# Substitutions in a nanobody against a YCII-related protein

The target is a YCII-related domain-containing protein from Micrococcales, and the sequence shown may be one domain of it.

Target: MPAYLARITVSPVPDDGERFGMADALGADADHEMSDGGVIFHVLGEAPDLSAATAAGRQHAAEVLDGYTFEVEVHELP

Starting nanobody: QVQLAESGGGLVQPGGSLRLSCSASGGISGIGAMGWYRQAPGKQRELVASISGFKTDRTNYADSVKGRFTISRDNVEKRVYLEMNNLKPEDTAVYYCNARRFLSDYWGQGTQVTVSS

The two are predicted to dock like this:
Amino acid sequence: MPAYLARITVSPVPDDGERFGMADALGADADHEMSDGGVIFHVLGEAPDLSAATAAGRQHAAEVLDGYTFEVEVHELP
Amino acid sequence: QVQLAESGGGLVQPGGSLRLSCSASGGISGIGAMGWYRQAPGKQRELVASISGFKTDRTNYADSVKGRFTISRDNVEKRVYLEMNNLKPEDTAVYYCNARRFLSDYWGQGTQVTVSS
Repeated sequence: MPAYLARITVSPVPDDGERFGMADALGADADHEMSDGGVIFHVLGEAPDLSAATAAGRQHAAEVLDGYTFEVEVHELP
Repeated sequence: QVQLAESGGGLVQPGGSLRLSCSASGGISGIGAMGWYRQAPGKQRELVASISGFKTDRTNYADSVKGRFTISRDNVEKRVYLEMNNLKPEDTAVYYCNARRFLSDYWGQGTQVTVSS
């Protein structure tokens, strides 16, 4: 199955303890990006297509990040 | 890979109580939700209760169990519990623990709950 990267952006910027706990809970790369107004986590997975990967990424973020504002973008990896 | 171990099933009389337990082992990082599903003979598997949230306990229950069943967890150890009270014959089923990651679902082997006089 093709590989996908879910980019999950949380805003406003969580404190340091939350940020690392979120990365672990999401199963994201330890090297999360800082951006203006937020933090970006990257989670890898395999799915049959982009639509399935996107739906799953939104569900995963909603389940883990209950009570936080987040956005999800999913991209196919080469 | 994640392995799920269930316990606590058994035979009880109507009105009785049971407490199911499930623990996850292996690579438990990234588990966003855990829960219980059940399947009675000749029926489809259905959600009983689920719990999620990084710092909160966001719960969902099937309408048929609201007020009688309570899901709880130890999110650090990735253990989930289902306290079942006022059990009825229609609660008879195999109960499965479920854990969900990004694009991955994991299931336990199931534990039988039988409610009969």

The target site combines an acidic rim (E18, D24, E63, D66) with two largely nonpolar patches. In the starting design, binder F102 and L103 from CDR3 cover the patch between the target's strands and the helix bearing A56 and H60. Binder F54 from CDR2 covers the other, around target G21, M22 and V64, while CDR1 meets target D24.

Every complex here is modeled, and every outcome is a prediction drawn from those models rather than a measurement. Each step alters the current lead, initially the starting design.

## Step 1: L103N

With L103N in CDR3, the nanobody is predicted to bind far worse. The leucine rests against target G45, E46, A47 and A56, whereas the asparagine variant cannot be placed reliably on the target. A polar amide probably suits this mostly nonpolar surface poorly, and L103 stays.

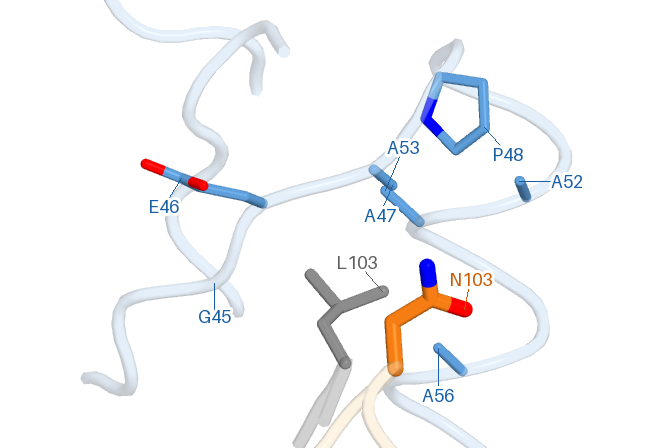
L103N near target G45, E46, A47 and A56, with the old side chain gray, the new one orange and target residues blue. In every panel, a dashed line is a polar contact in that particular model; the description keeps to bonds found in a majority of the models.

## Step 2: R100Y

The CDR3 substitution R100Y comes out far behind in the prediction. The arginine forms a salt bridge with target E63, and with tyrosine the model finds no dependable binding arrangement. Losing the positive charge is a plausible cause, and R100 is kept.

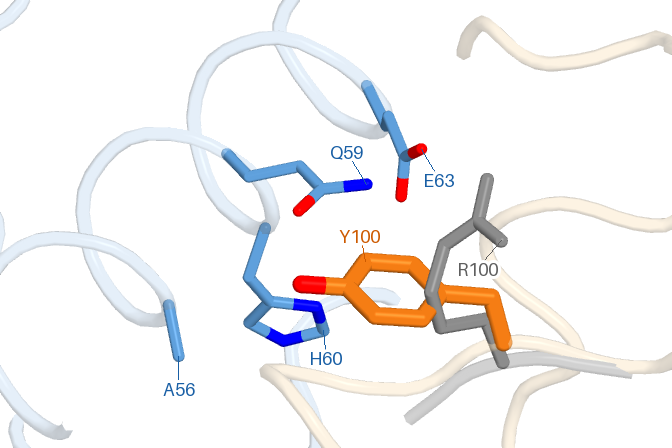
R100Y, laid onto the earlier design's pose, beside target A56, Q59, H60 and E63.

## Step 3: I31L

I31L in CDR1 makes the design much less likely to bind, by the model. The isoleucine only grazes target A25, yet its isomer leaves the complex uncertain. The contacts do not explain so large an effect, and I31 remains.

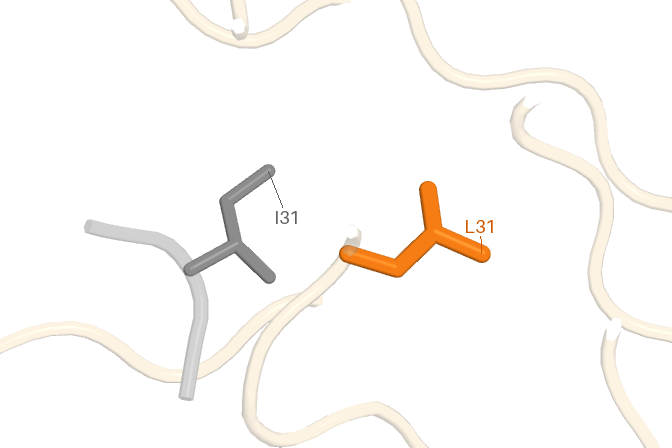
I31L, laid onto the earlier design's pose, with no target residue close enough to draw.

## Step 4: L103F

L103F comes out about level with the current lead in the prediction. The ring keeps target G45 but trades leucine's other partners for Y4, V43, L44, A53 and V74. Elsewhere, binder R58 gains contact with target E63, while binder S29 and G53 lose their hydrogen bonds to the target. Taken with step 1, this suggests that nonpolar character matters more here than exact shape. The lead keeps leucine.

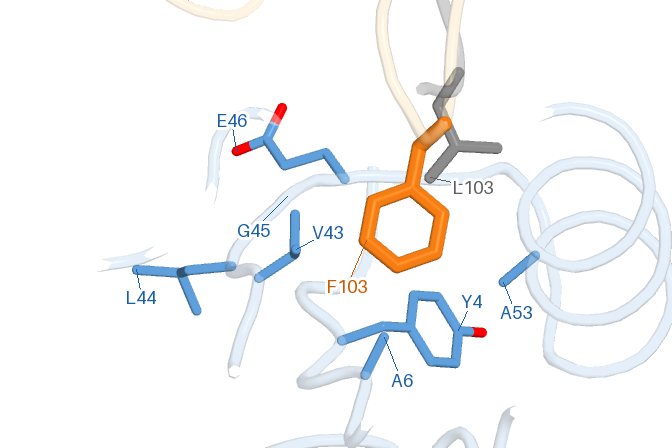
L103F among target Y4, V43, L44, G45 and A53.

## Step 5: I31W

The I31W variant is expected to be a much weaker binder and is dropped. Tryptophan, like isoleucine, merely brushes target A25. Binder K78 gains a salt bridge to target D24, but hydrogen bonds disappear between binder S29 and the D24 backbone, and between binder T56 and target D66. Since leucine also fares badly, isoleucine's particular shape may support the CDR1 loop.

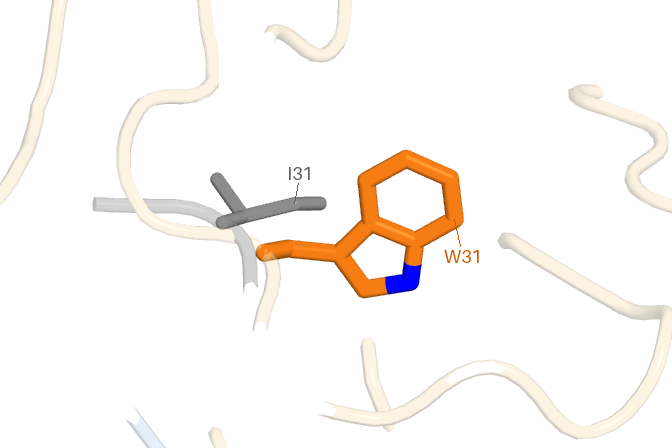
I31W, with no target residue near enough to be shown.

## Step 6: F102Y

F102Y in CDR3 is predicted to bind better, and it becomes the current lead. The ring still nestles among target A6, V43, L44, G45, A56, G57 and H60, and the added hydroxyl hydrogen-bonds to the backbone of target A53. Gaining a polar anchor without sacrificing packing appears to outweigh the loss of the hydrogen bond from binder T56 to target D66.

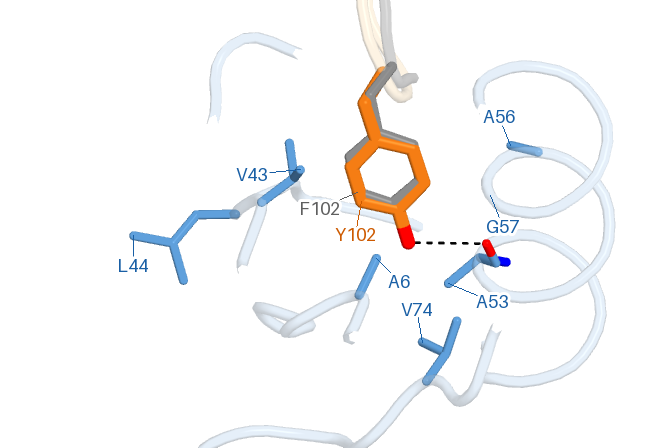
F102Y among target A6, V43, L44, A53, A56 and G57.

## Step 7: G32F

G32F in CDR1 falls far behind the new lead in the prediction. Glycine lies just within reach of target A25, H60 and V64, while phenylalanine presses against H60, E63 and V64. However, binder R58 loses its salt bridge to target D66, and binder S29 and S52 also give up contacts. The ring may wedge the surfaces apart, and G32 stays.

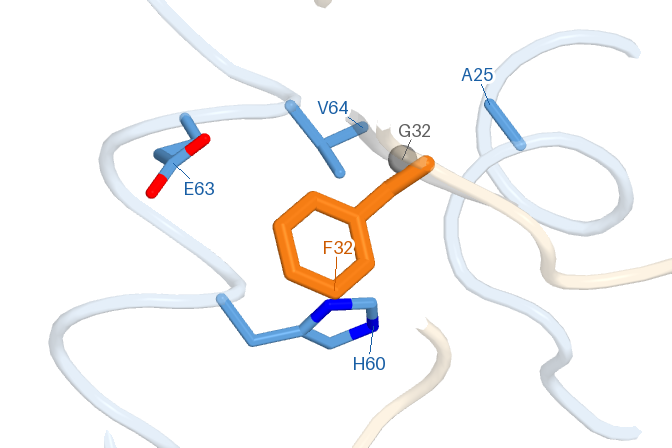
G32F facing target A25, H60, E63 and V64.

## Step 8: S52F

With S52F in CDR2, the design is expected to be a stronger binder. In the current lead, serine touches target E63 and hydrogen-bonds to its backbone. Phenylalanine gives up that bond but spans target E63 and D66, probably lying along their side-chain carbons. Binder A33 regains contact with E63, binder T56 regains its bond to D66, and binder F54 exchanges target Y68 for A25. The current lead now carries S52F + F102Y.

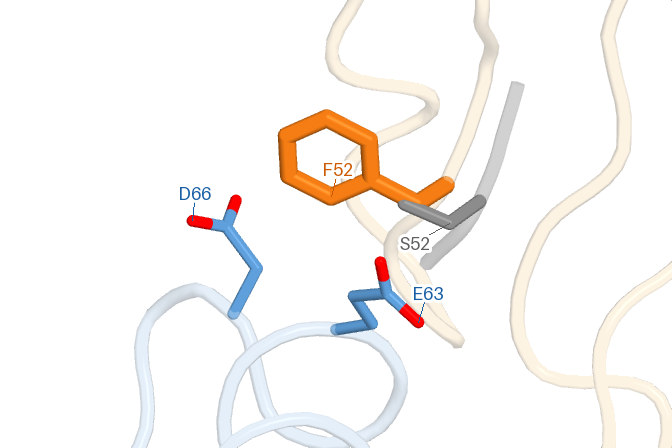
S52F beside target E63 and D66.

## Step 9: Y102F

The reversal Y102F is predicted to bind far worse. Removing the hydroxyl removes the hydrogen bond to target A53, and the ring also loses target L44 and A56. Binder A33, F52 and F54 shed contacts gained in step 8, which suggests that the hydroxyl helps seat the wider interface. Y102 is retained.

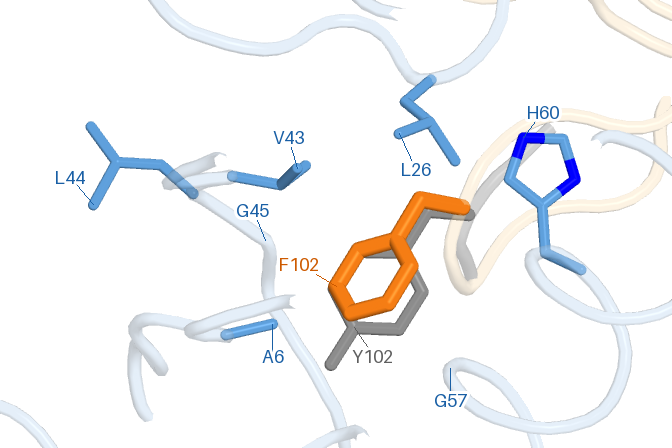
Y102F among target A6, V43, L44, G45, G57 and H60.

## Step 10: G32Q

By the model, G32Q leaves the nanobody much less likely to bind. Where glycine makes only faint contact, glutamine hydrogen-bonds to target H60 and E63 and leans on H60 and V64. Meanwhile, binder A33 loses E63, binder F52 loses target D66, and the bond from binder T56 to D66 breaks. Bulk again seems to displace neighbors, and the lead is unchanged.

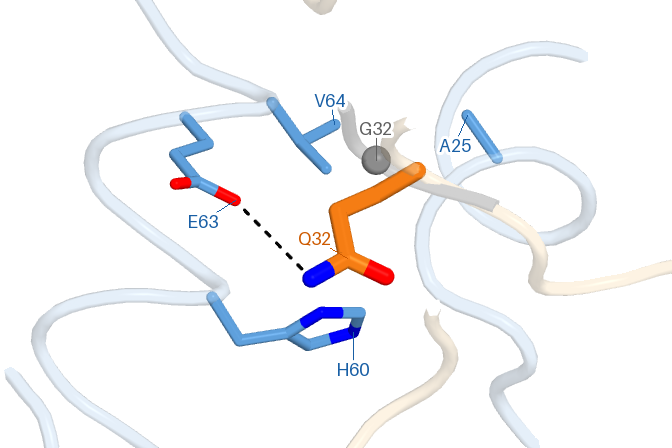
G32Q facing target A25, H60, E63 and V64.

## Step 11: T56N

T56N in CDR2 comes out behind in the prediction. Threonine both touches and hydrogen-bonds to target D66, but asparagine holds no lasting contact. Binder F54 also loses its packing against target A25 and V64 while regaining Y68. The amide probably cannot match the placement of threonine's hydroxyl, and T56 stays.

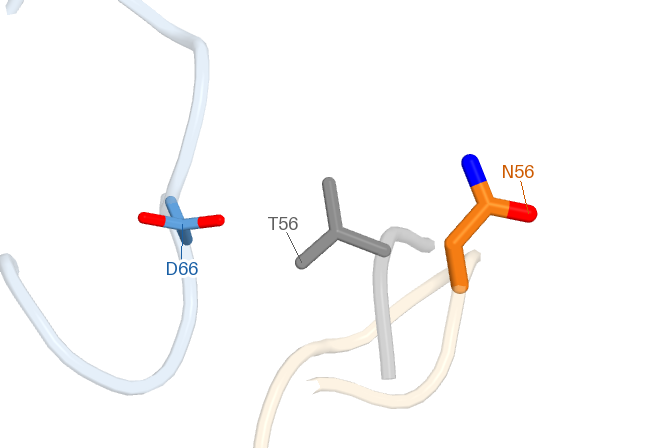
T56N next to target D66.

## Step 12: G30E

G30E in CDR1 is expected to give a much weaker binder and is not carried forward. The glycine backbone hydrogen-bonds to the backbone of target D24, whereas the glutamate variant has no trustworthy placement. Repulsion from D24 or strain in the loop could be responsible.

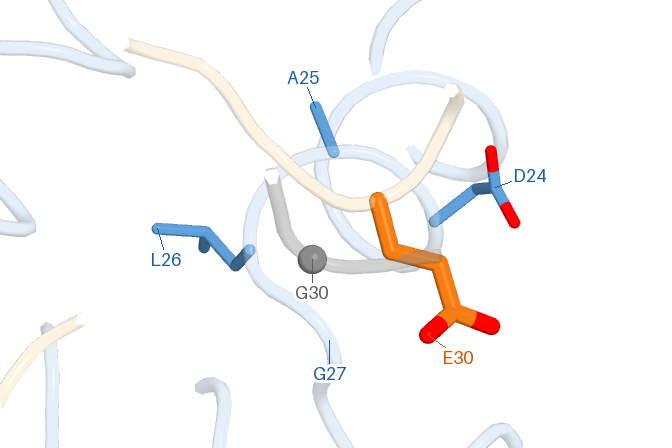
G30E, laid onto the earlier design's pose, near target D24, A25, L26 and G27.

## Step 13: R100S

The R100S variant is predicted to bind far worse. The salt bridge to target E63 vanishes, serine finds no stable partner, and binder T56 lets go of target D66. Neither a large nor a small neutral residue has replaced arginine successfully, which points to a need for its charge and reach. R100 remains.

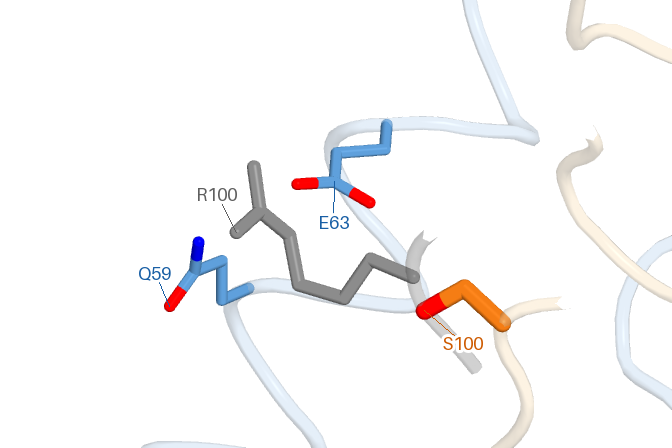
R100S opposite target Q59 and E63.

## Step 14: G32L

The prediction puts G32L far behind the current lead, which keeps its glycine. In place of glycine's glancing contacts, leucine settles against target V64, but binder T56 separates from target D66. Aromatic, polar and aliphatic replacements have all disturbed CDR2's hold on D66, so size is the likely common problem.

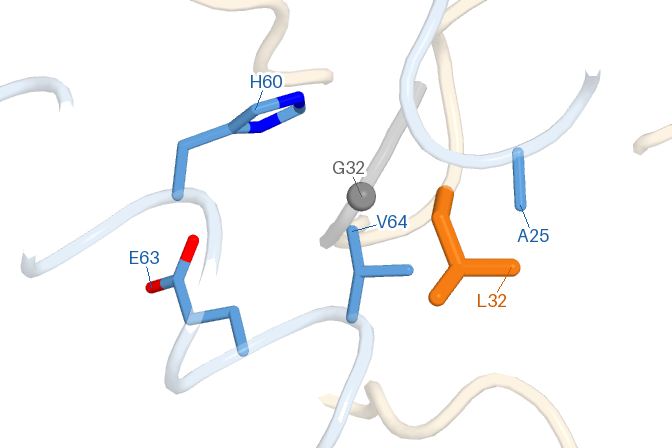
G32L facing target A25, H60, E63 and V64.

## Step 15: G53D

G53D in CDR2 is much less likely to bind, by the model. Aspartate preserves glycine's backbone hydrogen bond with target E63 and adds a bond to the backbone of target D66. It also brings a negative charge close to the D66 carboxylate, and binder F52 and T56 both lose contact with that residue. Repulsion and crowding probably outweigh the new bond, and G53 is kept.

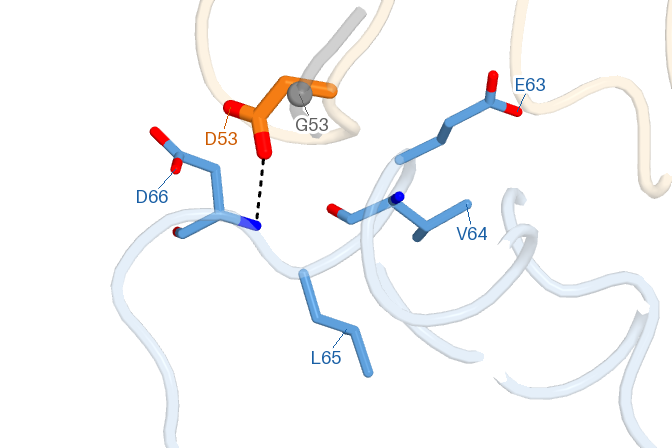
G53D beside target E63, V64, L65 and D66.

## Step 16: G32S

G32S is predicted to bind about as well as the current lead. Unlike glycine, serine hydrogen-bonds to target H60 and E63, and binder R100 now also rests against E63. Binder A33, F52 and F54 each lose some packing. Serine seems small enough to fit but brings no net gain, so glycine stays.

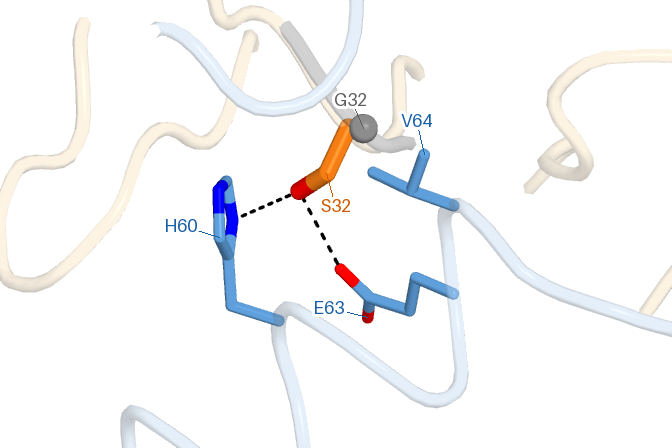
G32S facing target H60, E63 and V64.

## The final design: S52F + F102Y

The best design overall carries S52F + F102Y. It is predicted to bind far better than the starting nanobody, and its interface is modeled with confidence.

Final nanobody: QVQLAESGGGLVQPGGSLRLSCSASGGISGIGAMGWYRQAPGKQRELVASIFGFKTDRTNYADSVKGRFTISRDNVEKRVYLEMNNLKPEDTAVYYCNARRYLSDYWGQGTQVTVSS

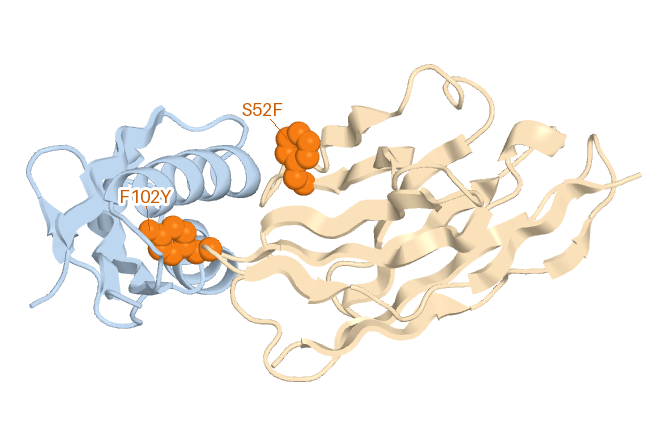
The whole final complex, with the target pale blue, the binder pale orange and the side chains changed by S52F + F102Y as orange spheres.

## What the target wants from a binder

The predictions favor large, mostly nonpolar side chains on both patches. Binder position 102 does better with tyrosine, which packs like phenylalanine and also reaches the backbone of target A53. Position 103 accepts leucine or phenylalanine but not asparagine. Binder F54 covers the other patch, although no substitution tests it.

Along the acidic rim, the predictions favor binder R100 against target E63, F52 across E63 and D66, and T56 at D66. Binder R58 and S29, also untested, pair with target D66 and D24 respectively.

The predictions disfavor acidic residues at binder positions 30 and 53, where glycines bond to the target backbone near its carboxylates. They also favor keeping I31 and holding position 32 to glycine or serine, since larger residues there gain contacts of their own while their neighbors lose theirs.